Scientist: The target is a DUF2384 domain-containing protein from Cysteiniphilum, possibly just one domain of it: MQLVDNLLGRANFKNKHIHAESDLYEEINQGIKSAAILRFAKSSGLTEEIVSSLIPINRKTYLRRKEMGMLDAKESDRLILIAKVYAHALEVFGTKEKVNNWLTTKNLALGERTPLELLKNSLGCQIIDNLLYRISYGIYS

The starting design is a 67-residue minibinder: MSRQMRKLRRVFKKYGFNEAQIDFLLELYELFGEQAKEQFINYYKLLNDPTDEEVEAFKRDVEEVYQ

Structure prediction before any mutation:
Amino acid sequence: MQLVDNLLGRANFKNKHIHAESDLYEEINQGIKSAAILRFAKSSGLTEEIVSSLIPINRKTYLRRKEMGMLDAKESDRLILIAKVYAHALEVFGTKEKVNNWLTTKNLALGERTPLELLKNSLGCQIIDNLLYRISYGIYS
Amino acid sequence: MSRQMRKLRRVFKKYGFNEAQIDFLLELYELFGEQAKEQFINYYKLLNDPTDEEVEAFKRDVEEVYQ
Repeated sequence: MQLVDNLLGRANFKNKHIHAESDLYEEINQGIKSAAILRFAKSSGLTEEIVSSLIPINRKTYLRRKEMGMLDAKESDRLILIAKVYAHALEVFGTKEKVNNWLTTKNLALGERTPLELLKNSLGCQIIDNLLYRISYGIYS
Repeated sequence: MSRQMRKLRRVFKKYGFNEAQIDFLLELYELFGEQAKEQFINYYKLLNDPTDEEVEAFKRDVEEVYQ
């Protein structure tokens, strides 16, 4: 929870009382600030281009979202999901440098795809999260 | 479990992998054989923060199992 807030920037959420998963559910439905994309890029060290490519938003729509200041529910859902998976990877590997190395390296368990490639949809995000559990085992937060 | 898998399990324990990690790495061995060696080295570097000397020792012990 709190690590996701850091990755996306607390100011980019509308609710002042983000304490539980259910609060994130409400934030998704309302949409979060579009600046969360840039904040996640800064926090993770991934480029804005990489981050925006992982959510269902084309270039023209992204520019309009930046002008309006808000993402829609689908875009917010994906960004929050990606941030949760990234936070899990940080728990496993310890540093963003190691996480980003792992994310960009071809992986035999993924059919020689990179973990980053799988983050493009919800099934891929779940596959990556399950893999993180397998290699860390027993890390709860 | 094959003789090579038993040897690999001992090597992985020696170098500090936990039981879940060992099970995962042995699954890679079963599925990919020789191709899995690079993955063992990569996960050692990512999970265990080894020195360069420790990485070379790990590589040698893994290679010995495959001989």

Where do they meet?

Colleague: The target offers helical residues, including F93, K98, W102 and the stretch from L131 to I139, and a loop containing L108. The binder lays its second and third helices against them. Every residue we discuss numbered 93 or higher is the target's, and the rest are the binder's. All structures and binding effects here are computed, not measured.

Scientist: True or false: K45Q would cost the binder some of its binding.

Colleague: False; predicted binding is retained. Lysine and glutamine at this helix 3 position both only graze target K98, so the charge seems to matter little. Elsewhere, L46's backbone gains a hydrogen bond to K98 while Q21 loses one to I135's backbone. The starting design remains the running best.

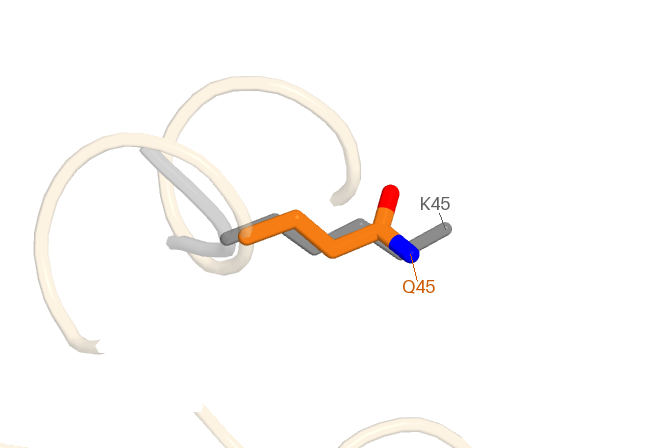
K45Q, with the old side chain gray and the new one orange; target residues, blue in these close-ups, are too distant to appear here. Only one of the repeated predictions is pictured each time, with dashes for its possible hydrogen bonds; the text goes by what most predictions agree on, which may be fewer bonds.

Scientist: True or false: compared with the running best, F24Q changes binding very little.

Colleague: False; predicted binding deteriorates sharply. F24, on helix 2, nestles against target A109, L131, R134 and I135. With glutamine, no reliable bound structure emerges. A smaller, polar side chain probably cannot replace the ring on that largely hydrophobic patch. F24 stays.

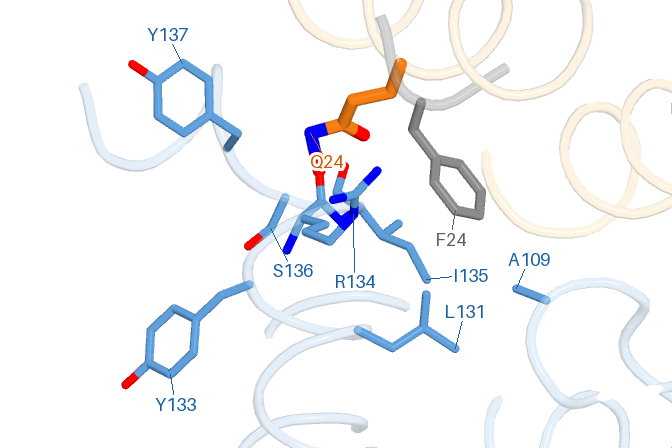
F24Q, with target residues including A109, L131, R134 and I135.

Scientist: Tighter or looser binding after L46I?

Colleague: Much looser, by prediction. L46 reaches from helix 3 to target F93, K98 and W102, whereas the isoleucine version has no convincing placement. Isoleucine is just as greasy but branches nearer the backbone, so shape may matter here. L46 stays.

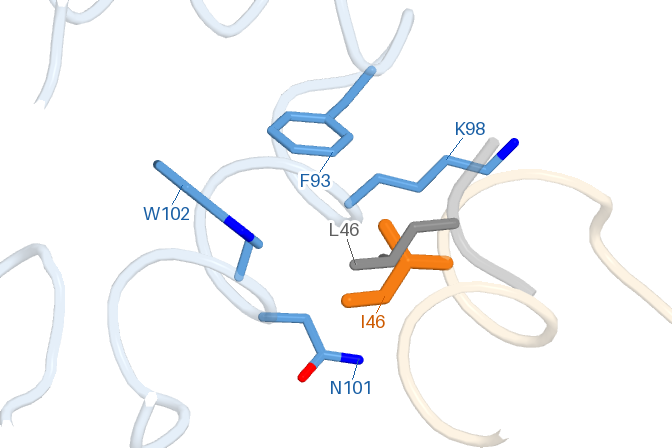
L46I beside target F93, K98, N101 and W102.

Scientist: Would F32D cost any binding?

Colleague: No, it gains predicted binding and becomes the running best. Both residues touch target L108 from the loop between helices 2 and 3, but now binder L28, L31 and Q35 meet L108 too. Aspartate is no natural partner for leucine, so perhaps removing the bulky ring lets its neighbors close in.

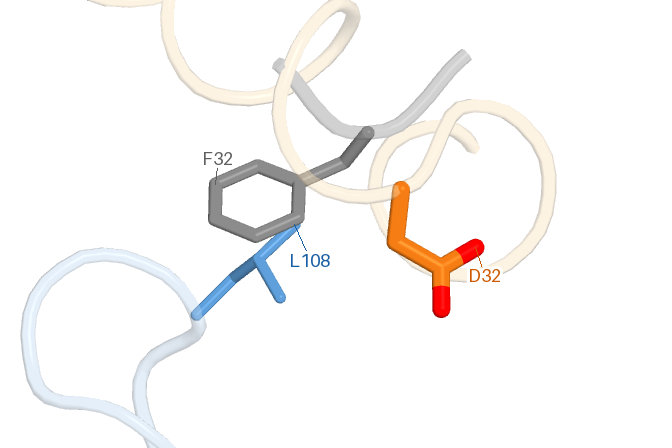
F32D beside target L108.

Scientist: True or false: L46Q makes little difference.

Colleague: False; modeled binding falls steeply, and we keep leucine. In place of its packing against target F93, K98 and W102, there is no trustworthy arrangement of the complex. Glutamine avoids isoleucine's early branch, but its amide probably suits those aromatic rings poorly.

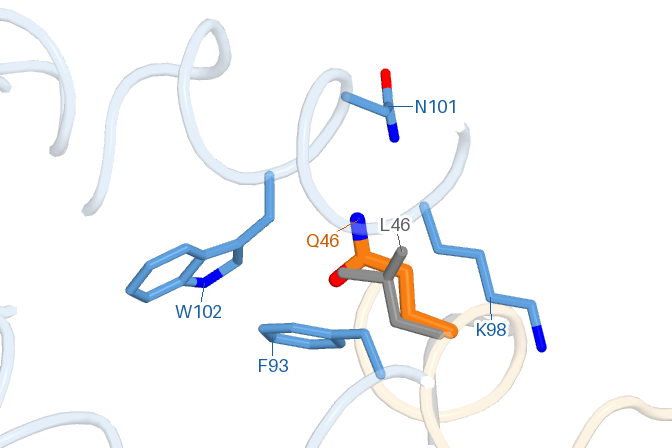
L46Q with target F93, K98, N101 and W102.

Scientist: Tighter or looser after N18T+Q21F?

Colleague: Tighter in the prediction, giving a new running best. Loop residue 18 trades contact with target Y137 for a hydrogen bond to G138's backbone. On helix 2, Q21 touched Y137 and hydrogen-bonded to I135's backbone; F21 instead lies against I135 and G138, where glycine leaves room for a ring. Binder Y43 picks up I135 and L47 picks up I139, though F24 loses I135. The edits came together, so neither gets sole credit.

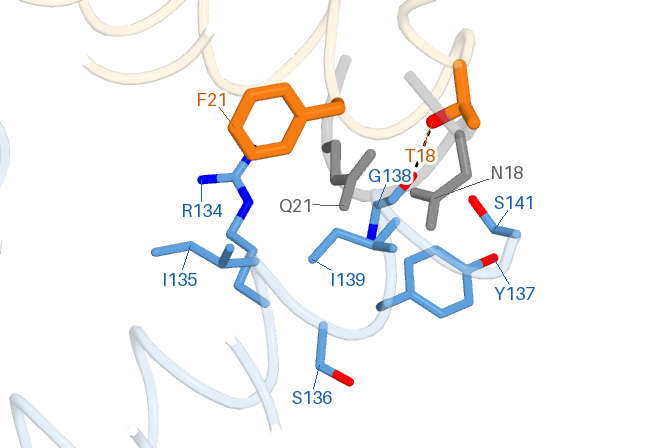
N18T+Q21F, with target residues including I135, Y137, G138 and I139.

Scientist: True or false: G33K+Q35L would give up some binding.

Colleague: True, predicted binding is lost, so the pair is dropped. Both sit early in helix 3, where position 33 has no lasting target contact either way. L35 still touches target L108 but cannot make glutamine's hydrogen bond to E112. Binder N42 also loses its hydrogen bond to N101, while L47 gains I135. Those lost bonds could explain it, as could replacing a flexible glycine.

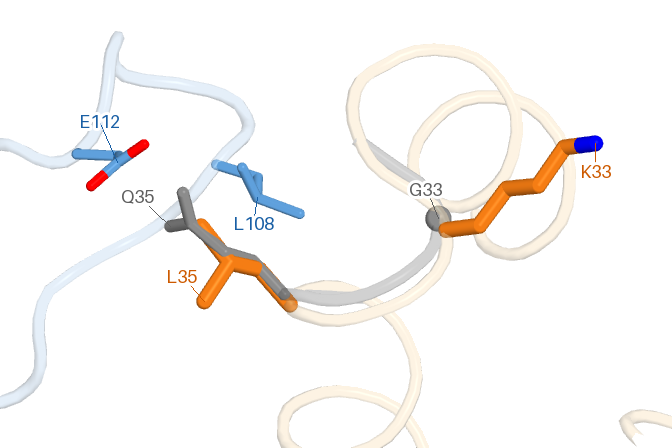
G33K+Q35L near target L108 and E112.

Scientist: Does Q35L+N42H+E56K leave binding about where it is?

Colleague: No, predicted binding improves, and this becomes the running best. L35 now rests against both target L108 and E112. Farther along helix 3, H42 replaces asparagine's hydrogen bond to N101 with packing against N101 and T105, while L46 loses touch with N101. Position 56, on helix 4, makes no persistent contact before or after. Broader packing may help, but Q35L appears in both a loss and a gain, so its own effect is unresolved.

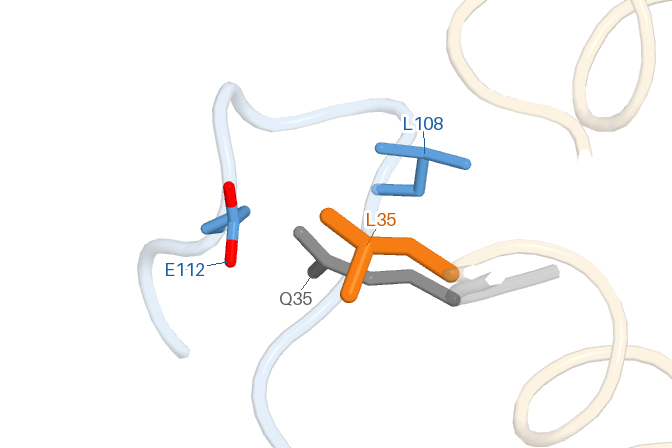
Q35L with target L108 and E112.

Scientist: Tighter or looser with L47I?

Colleague: Tighter, as modeled, and it is carried forward. Near the end of helix 3, leucine touched target F93 and I139; isoleucine keeps only I139, while binder F24 regains I135. The new shape may let the helices settle better. The same swap is very costly one position earlier, so conservative edits need judging site by site.

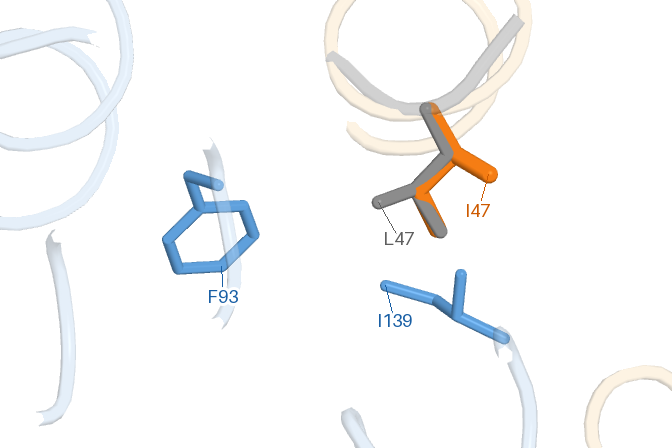
L47I beside target F93 and I139.

Scientist: True or false: D52S+D61E would weaken binding.

Colleague: False; binding is expected to hold. Both positions lie on helix 4 without steady contact with the target, before or after, which probably explains the indifference. The running best is unchanged.

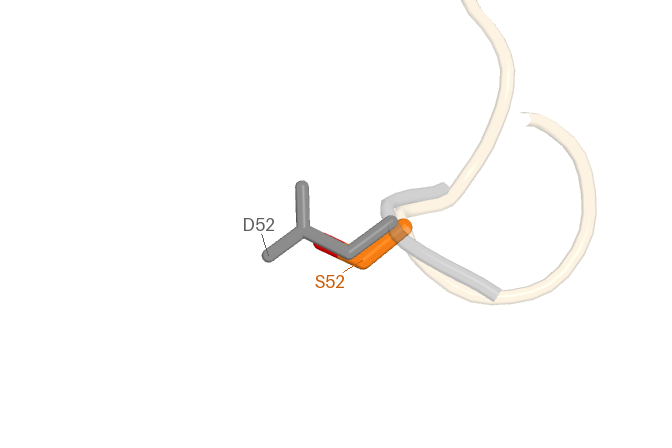
D52S, with no target residue near enough to draw.

Scientist: True or false: L31I changes binding very little.

Colleague: True, according to the prediction. Either side chain touches target L108 from the end of helix 2, suggesting that this contact accepts both hydrophobic shapes. With nothing gained, L31 stays.

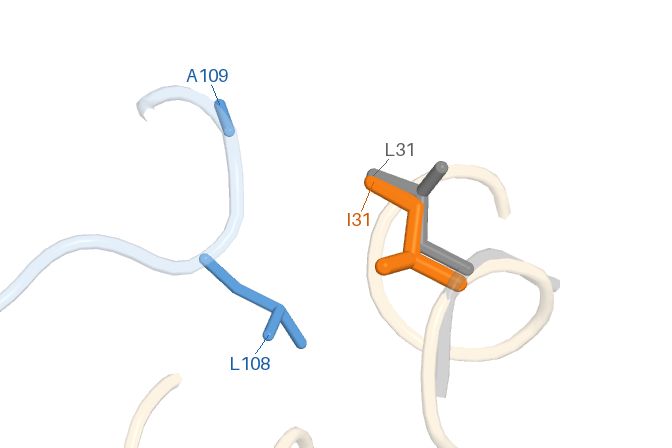
L31I near target L108 and A109.

Scientist: Tighter or looser after H42L?

Colleague: Looser, the prediction says, so H42 stays. Histidine covers target N101 and T105, while leucine keeps only T105. A flat, polar ring plausibly suits these polar neighbors better than pure hydrocarbon does.

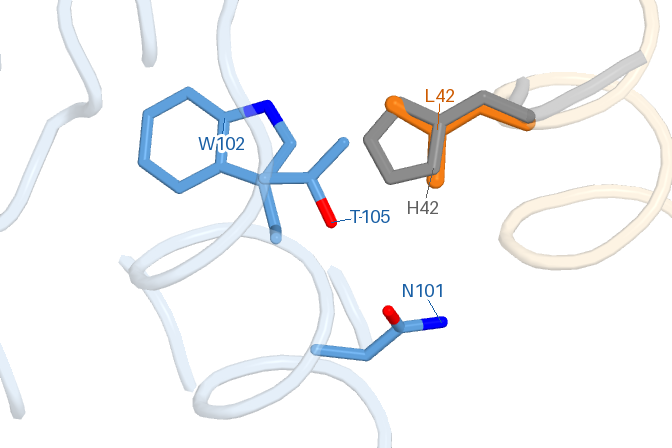
H42L with target N101, W102 and T105.

Scientist: Would L25F cost some binding?

Colleague: No, predicted binding is about the same. Neither side chain at this helix 2 position consistently reaches the target. Binder F21 adds contact with I139, with no evident benefit, and the edit is not kept.

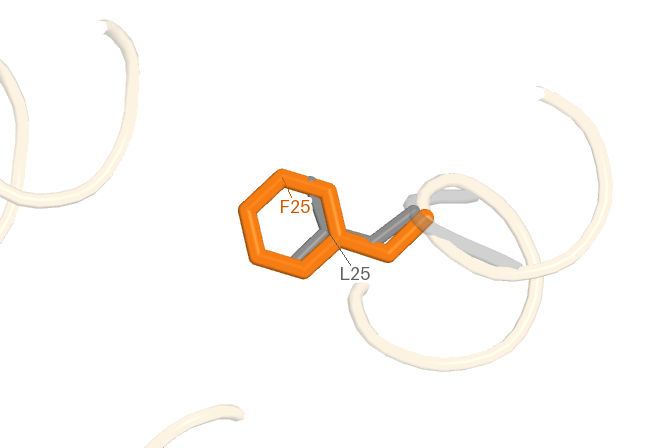
L25F, with no target residue close enough to show.

Scientist: True or false: L31P+A36S hardly affects binding.

Colleague: False; computed binding drops heavily, and both edits are discarded. P31 loses leucine's contact with target L108, and binder D32 loses L108 too, although I47 picks up F93. On helix 3, serine only brushes L108, as alanine did. Proline lacks the backbone NH a helix uses and may distort this corner, but neither edit is tested alone.

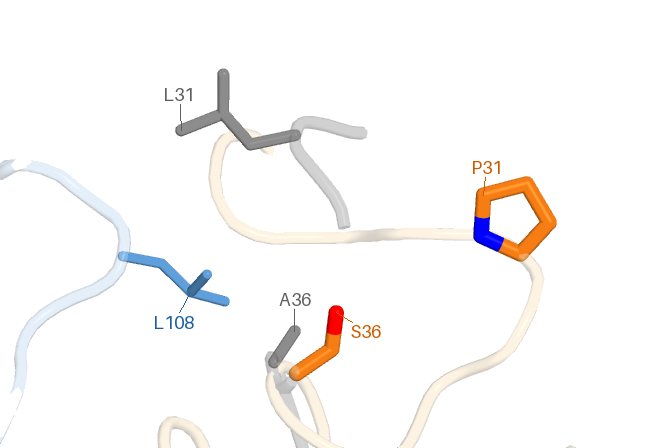
L31P+A36S near target L108, with the old binder overlaid on the new pose.

Scientist: Tighter or looser with E38Q+N48K?

Colleague: Neither, really, in the prediction. These helix 3 positions have no sustained target contact in either version, so the shift toward positive charge apparently goes unfelt. The running best stands.

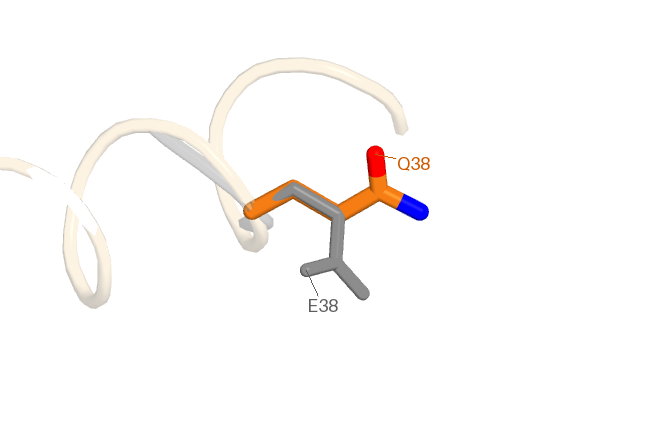
E38Q, with no target residue within drawing range.

Scientist: True or false: E27D+L46E would cost binding.

Colleague: True, the predicted loss is large, and neither edit is kept. On helix 2, the shorter D27 preserves the salt bridge to target R134. E46 keeps the backbone hydrogen bond to K98 and now touches and hydrogen-bonds to N101, but gives up leucine's packing against F93, K98 and W102. Binder H42 gains W102. Given the other edits at 46, losing leucine is the likelier cause, though this pair cannot prove it.

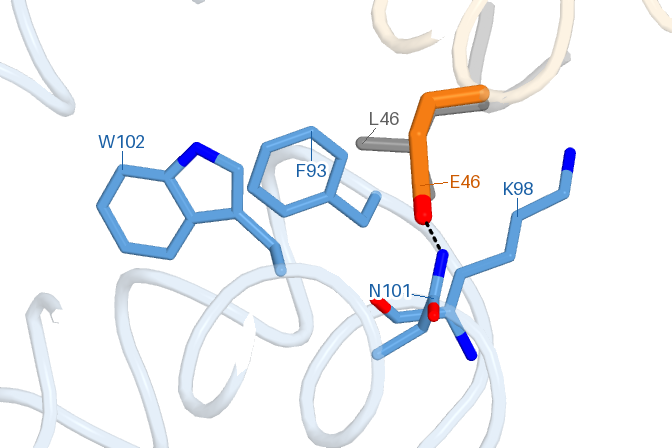
L46E with target F93, K98, N101 and W102.

Scientist: Which design comes out best overall?

Colleague: The one carrying N18T+Q21F+F32D+Q35L+N42H+L47I+E56K. It is predicted to bind far better than the start, with a confidently modeled interface: MSRQMRKLRRVFKKYGFTEAFIDFLLELYELDGELAKEQFIHYYKLINDPTDEEVKAFKRDVEEVYQ

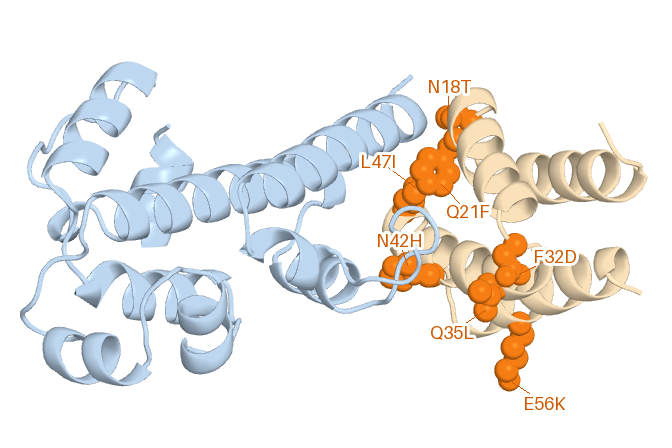
The final complex, with the target pale blue, the binder pale orange and side chains that differ from the start as orange spheres.

Scientist: So what does this target want from a binder?

Colleague: The predictions favor an aromatic ring at binder position 24, against target L131, R134 and I135, and leucine at 46, against F93, K98 and W102. They favor surrounding target L108 with leucines at 28, 31 and 35, with isoleucine tolerated at 31 and aspartate preferred to phenylalanine at 32. Histidine suits 42, isoleucine suits 47, and T18 with F21 works as a pair around target G138.

The modeled interface also uses binder A20 against Y137, salt bridges from E27 to R134 and D49 to K98, and hydrogen bonds from Q39 to the K106 and L108 backbone and from Y43 to W102 and N107, though their individual worth is untested.

The predictions argue against glutamine at 24, polar residues or isoleucine at 46, leucine at 42 and probably proline at 31. Edits confined to positions that scarcely reach the target offer little expected gain.